Client: How does a small protein grip a helix that mixes greasy and polar side chains, beside loops offering mostly backbone? That is the problem on this Lentisphaerota target, an Fe-S hydro-lyase tartrate dehydratase beta-type catalytic domain-containing protein.

The target: MGLKDVNKLRSGDTVLLSGIIYTGRDALHKFLFEAKASARLPVDLKGSVVYHCGPIVVKEGDGWRVAAAGPTTSYRTSPYISDIVRRYGVKAFIGKGGLSAEASESLSKYGAVYLSAAGGCAQVLAESIVKVLDVYYYKEFGPPEAVWKLEVKDFPLLVTIDTHGKDMHREVSSLSASKVAKAIKSRE

The starting minibinder: MLSEEKMEIIKEAMRPHLEIFAGGDQELFEKFEELLYERRDMSSEELLEFVKDFFENPEDYLQ

Folding the sequences together gives this model.
């Protein structure tokens, strides 16, 4: 795994991730959240990296190729994050747009980070995916919602929520909100 | 009525929030520009309500 000790990461750090990641979107998060105890999965999510992404994957020979793998907006997964990180021990989420305040705070509580992927770089991100190792729930969730097990090399990411309570998304938003309100209320 | 100068100040103040939400994509910011221009005749109170909604519910403005 490429992220051995997420407690050493700080908001603002750039990383090149190498190792195994799993894709997961709305279907996976809802499935894990609605499971009463722990879901019986064909894969152990403890210490895993979950990428909010519905990749475009095409069959190539007797394997698969990722044609596009840009991030989806993470914010809508926020209602599930606290329970998922607590119950399953996911240590990193990759996506864009960050999480709600409650979800973000749960990351520091349970020792997980949020890593931002650039939304406009879907082909560059796909080039960092060197192998499709497996797929789970392909039939049950459909291909974009399926859990794709991917090997990545030098996958470019920015730490934007660390384990120490720092959330870059909320800091930027707080500053912007103050400036916008001031600008609207300035001279008419 | 918002002057062109005031609209630019508002847009630039909003830009960091929209860009970090959109992961660097300009789609949400461009939508904000369009909607702000359409609302340039609104009162300050009405503009604050619009911006608050855009700020709190940015996903409602994405396709």
């Amino acid at each position: 795994m490429g992220l051995k000790d997420v407690n050493k990461l700080r908001s603002g750090d750039t990383v090149l991730l190498s190792g195994i990641i799993y894709t997961g979107r709305d279907a996976l998060h809802k499935f894990l959240f609605e499971a009463k105890a722990s879901a019986r999965l064909p894969v152990d999510l403890k210490g895993s990296v979950v990428y909010h992404c519905g990749p475009i994957v095409v069959k190539e020979g007797d394997g698969w190729r990722v044609a596009a793998a840009g991030p989806t907006t993470s914010y809508r997964t926020s209602p599930y994050i606290s329970d998922i990180v607590r119950r399953y021990g996911v240590k990193a989420f990759i996506g864009k747009g960050g999480l709600s305040a409650e979800a973000s705070e749960s990351l520091s509580k349970y020792g997980a980070v949020y890593l931002s992927a650039a939304g406009g770089c879907a082909q560059v991100l796909a080039e960092s995916i060197v192998k499709v190792l497996d797929v789970y729930y392909y039939k049950e969730f459909g291909p974009p919602e399926a859990v794709w097990k991917l090997e990545v090399k030098d996958f470019p990411l920015l730490v934007t929520i660390d384990t120490h309570g720092k959330d870059m998304h909320r800091e930027v938003s707080s500053l912007s909100a103050s400036k916008v309100a001031k600008a609207i209320k300035s001279r008419e | 009525m918002l002057s062109e100068e005031k609209m630019e100040i508002i847009k630039e103040a909003m830009r960091p929030h929209l860009e970090i939400f959109a992961g660097g994509d300009q789609e949400l910011f461009e939508k904000f520009e369009e909607l702000l221009y359409e609302r340039r005749d609104m009162s300050s109170e009405e503009l604050l309500e619009f911006v608050k909604d855009f700020f709190e519910n940015p996903e409602d403005y994405l396709q």

Consultant: All structures and effects on binding here are computed, not measured. Residues numbered up to 63 are the binder's; higher numbers are the target's.

Client: In the first helix, H17 hydrogen-bonds to S173 and S176, while F21 lies against T73, Y75 and G97. Verdict on H17Q+F21Y?

Consultant: Predicted to be detrimental. Y21 hydrogen-bonds to T73 but leaves Y75, and Q17 only rests against S173. One new bond probably cannot repay those losses.

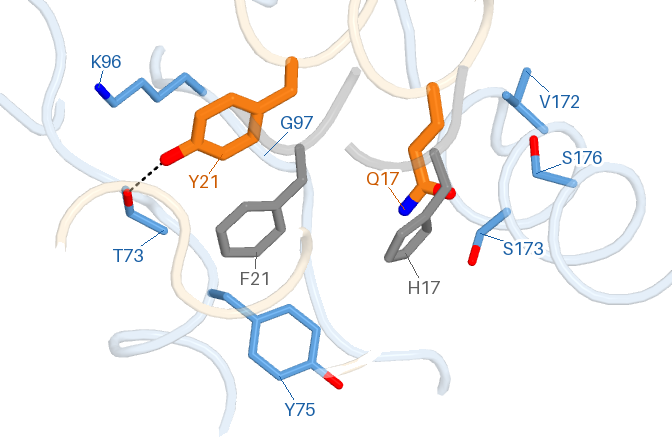
H17Q and F21Y near T73, Y75 and S173, with old side chains gray, new ones orange and target residues blue. These views use one predicted model apiece and draw its polar contacts as dashes; only those that persist from model to model count as bonds in the text.

Client: A13 meets S176, K179 and V180, and loop residue D25 forms a salt bridge with K96. Would A13W+F21Y+D25T be a stronger or weaker candidate?

Consultant: Much weaker, the predictions suggest. T25 loses the salt bridge, and W13 reaches L175 but leaves V180. Its bulk may pry the helices apart, since M14 and H17 also lose contacts.

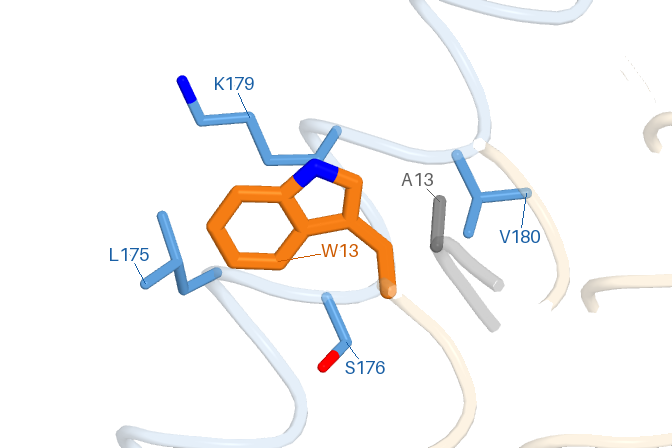
A13W beside L175, S176, K179 and V180.

Client: K6 pairs with E188, I10 covers A183 and I184, P16 grazes V172 and S176, and A22 grazes K96. Should K6Q+I10Q+P16V+A22V bind worse than the starting design?

Consultant: Yes, far worse by prediction, with no reliable placement on the target. Polar glutamine on I10's greasy patch is one suspect among the four changes.

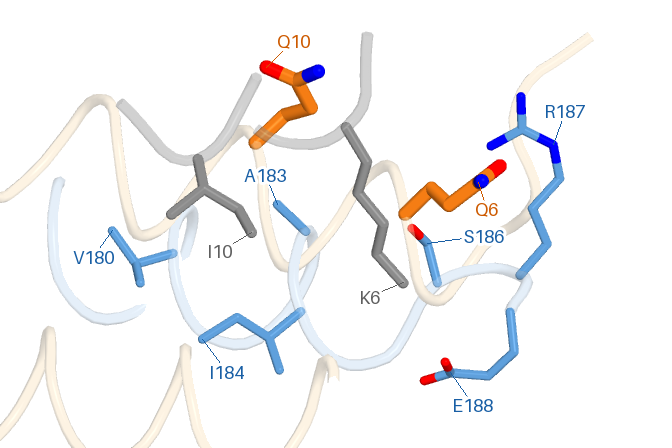
K6Q and I10Q, overlaid on the earlier pose, near A183, I184 and E188.

Client: In the third helix, S44 bonds to I184's backbone and F55 covers S173, S176 and A177. P16D+A22R+S44T+F55R: keep or toss?

Consultant: Toss; modelled binding worsens. R55 hydrogen-bonds to S176 and T44 touches I184, but A13 and M14 leave V180. Losing that nonpolar cover may be the cost.

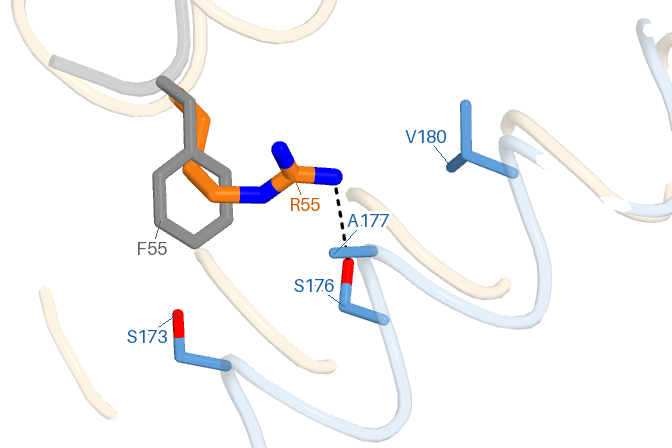
F55R near S173, S176 and A177, with the old binder overlaid on the new pose.

Client: Loop residue G23 bonds backbone to backbone with G119. E5 has no lasting contact, and L62 brushes T73. Verdict on E5P+K6Q+G23L+L62A?

Consultant: Strongly detrimental in the predictions, leaving the pose uncertain. Proline may disturb the first helix, or leucine may prevent a turn that glycine allows.

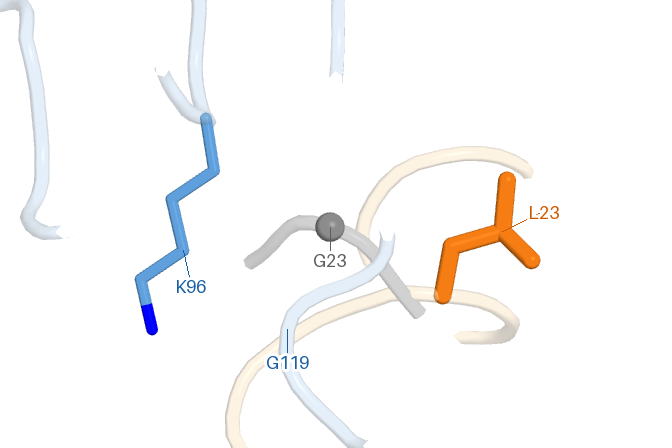
G23L, overlaid on the earlier pose, near K96 and G119.

Client: And A22M+G23L+F55D, at the positions facing K96, G119 and A177: stronger or weaker?

Consultant: Expected to be much weaker, again without a dependable pose. G23L recurs, but placing a charge where F55 sat could also hurt.

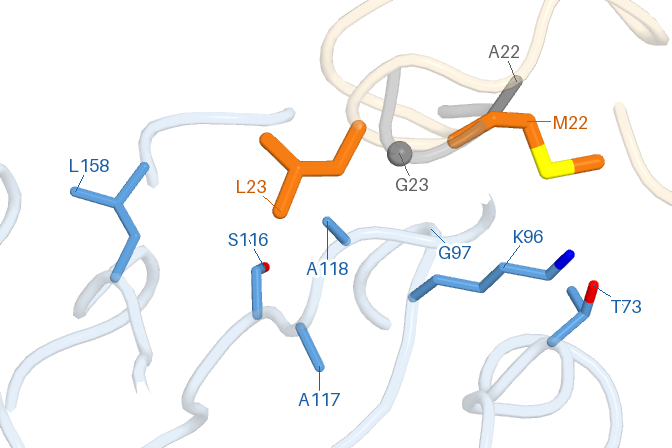
A22M and G23L near K96, G97 and A118.

Client: M1 makes no lasting contact, F21 lies by T73, Y75 and G97, and S44 bonds to I184. Should M1K+F21N+S44T bind worse?

Consultant: No, it is predicted to bind better and becomes the best design so far. N21 switches to H169, bonding to its side chain and backbone; I20 gains a backbone bond there too, and T44 meets K185. Asparagine's short amide plausibly suits H169, though no change is isolated.

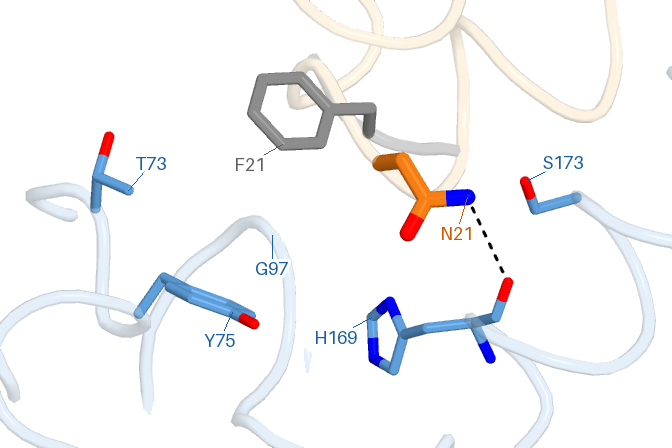
F21N among T73, Y75, G97 and H169.

Client: I10 now covers V180, A183 and I184. A13 meets S176 and K179, G23 holds G119, and F55 covers S176, A177 and V180. I10Y+A13M+G23T+F55Y: keep or toss?

Consultant: Toss; predicted binding falls sharply, and no trustworthy pose emerges. All four side chains grow, so crowding is plausible.

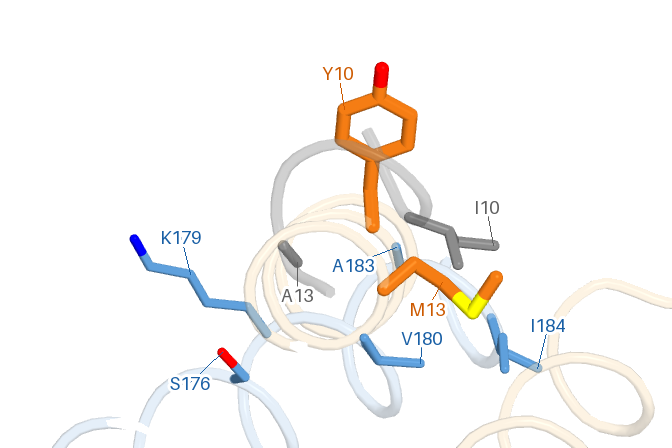
I10Y and A13M, overlaid on the earlier pose, near K179, V180 and I184.

Client: I9 skims A183, N21 holds H169, L48 lies against A181, I184 and K185, and F55 is as before. Verdict on I9T+N21V+L48F+F55L?

Consultant: Heavily detrimental, as modelled, with the placement unresolved. Valine's side chain cannot hydrogen-bond to H169, which may contribute.

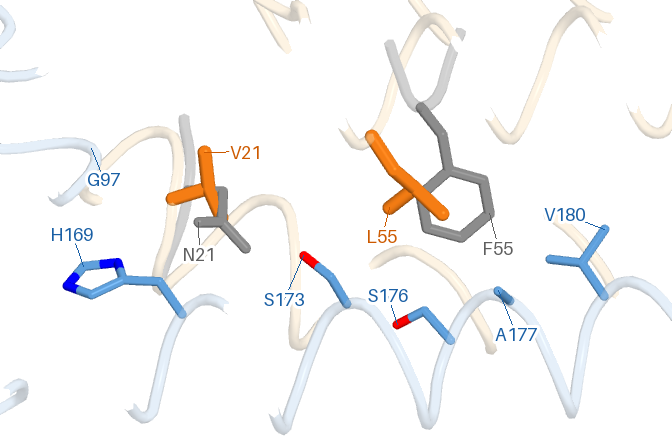
N21V and F55L near H169, S176 and A177.

Client: I20 nestles against M168, H169 and V172. Would changing it along with A13, N21 and L48, in A13Y+I20W+N21T+L48W, give a stronger or weaker candidate?

Consultant: Weaker, the models suggest. Y13 gains contacts, but T21 trades H169 for S173, W48 retains only A181, and G23 releases G119. The large rings may unseat the binder.

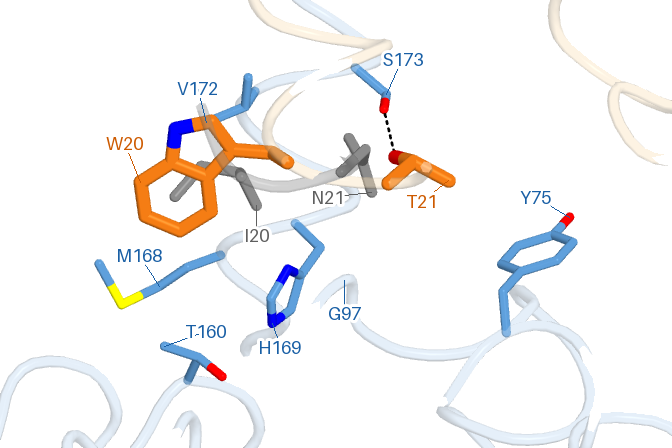
I20W and N21T near M168, H169, V172 and S173.

Client: K6 now bonds to the backbone of A183 and S186 and touches E188, while M14 rests on V180. Should K6L+M14I bind worse?

Consultant: No, predicted binding is about the same, so neither change is adopted. L6 gives up those bonds and I14 only grazes V180, but L2, L6, R40 and M42 now reach R187, perhaps compensating.

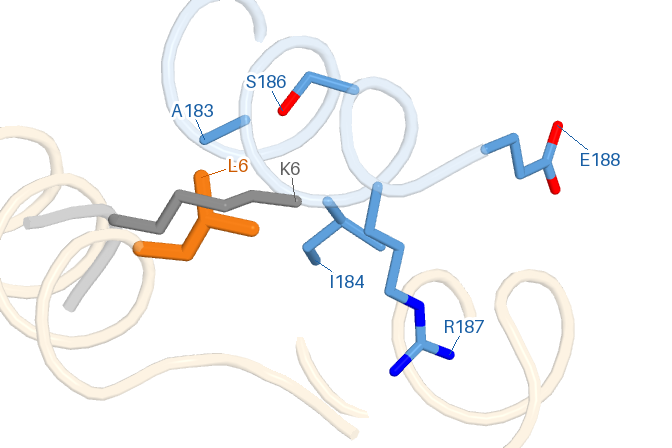
K6L near A183, S186, R187 and E188.

Client: P16 skims V172 and S176; F55 covers S176, A177 and V180. P16D+F55M: keep or toss?

Consultant: Keep; computed binding improves, making this the best design so far. M55 stays on S176 and A177, while D16 barely reaches K179. Some hydrogen bonds go, but K6 and I9 settle against A183. Flexible methionine may fit better, or removing proline may relax the helix.

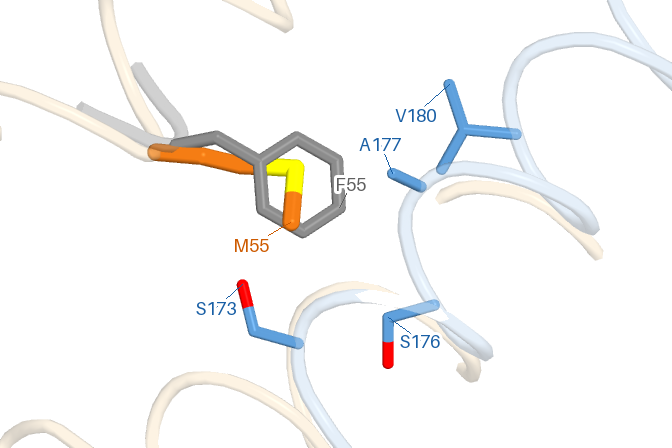
F55M beside S173, S176, A177 and V180.

Client: K6 touches A183, S186 and E188, and T44 touches I184 and K185. D16 and M55 are as just described. Verdict on K6R+D16P+T44S+M55F?

Consultant: Predicted to be very detrimental. R6 scarcely meets the target, and A13 and H17 lose packing. Undoing three adopted changes probably contributes, but arginine's share is unknown.

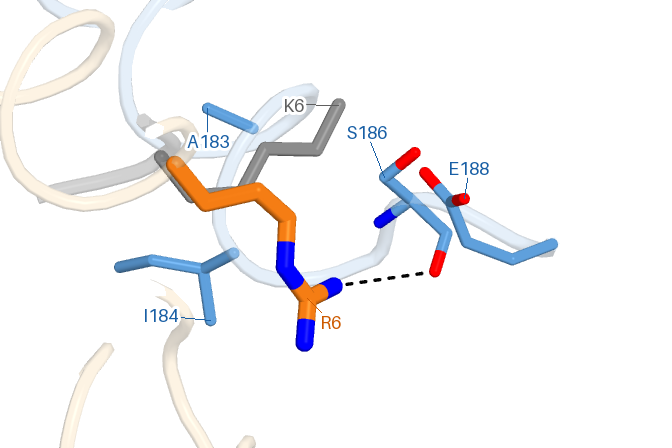
K6R near A183, I184, S186 and E188.

Client: K6 hydrogen-bonds to S186, D16 lightly touches the target helix, and neither E33 nor R40 has a lasting contact. Is K6Q+D16K+E33K+R40Q stronger or weaker?

Consultant: Stronger by prediction, and now the best design so far. Q6 keeps the S186 bond, N21 regains a bond to H169, and the backbone of Q40, M42 and S43 engages R187. Removing positive charges near that arginine may help. K6Q also appeared in two poor candidates, whose other changes now look more suspect.

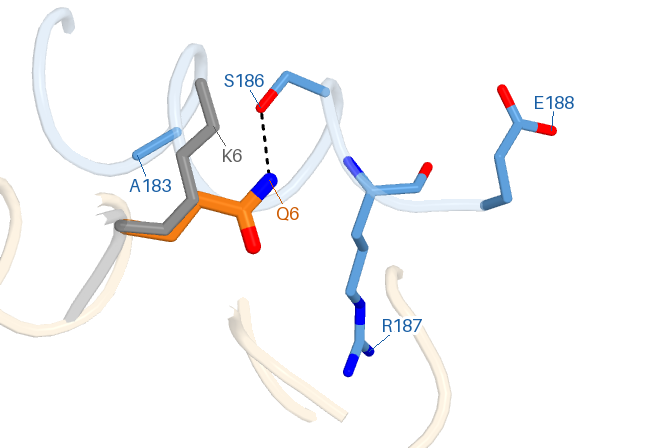
K6Q near A183, S186, R187 and E188.

Client: L2 grazes I184 and R187, I20 sits against M168, H169 and V172, and Q40 and M42 hold R187. Should L2F+I20V+Q40W+M42E bind worse?

Consultant: Yes, it is expected to. F2 packs more fully and the other changed positions keep their partners, while I9 leaves A183. The contacts do not really explain the drop.

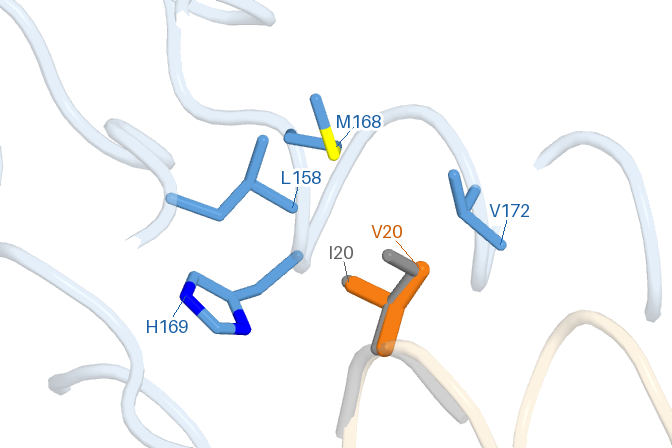
I20V beside L158, M168, H169 and V172.

Client: Which design is best overall?

Consultant: The one carrying M1K+K6Q+P16K+F21N+E33K+R40Q+S44T+F55M, predicted to bind far better than the start, with a confidently modelled interface.

Its sequence: KLSEEQMEIIKEAMRKHLEINAGGDQELFEKFKELLYERQDMSTEELLEFVKDFMENPEDYLQ

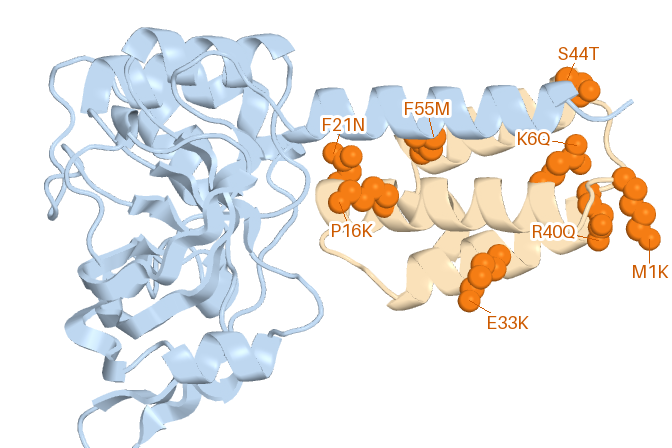
The final complex, with the target pale blue, the binder pale orange and side chains differing from the start as orange spheres.

Client: What does this target want from a binder?

Consultant: The predictions favor medium-sized nonpolar side chains along its helix: I10, L47, L48 and V51 around V180 and I184, I20 against M168 and V172, and M55 over S176 and A177. Between them, they favor small A13 at S176 and H17 against S173.

At the edges they favor hydrogen bonds: N21 to H169, Q6 to S186, G23's backbone to G119, and the backbone of loop residues 40, 42 and 43 to R187.

Avoid replacing G23, enlarging positions 13 or 48, or putting polar groups at 10 or charge at 55. Every candidate doing so has poorer predicted binding, though always alongside other changes.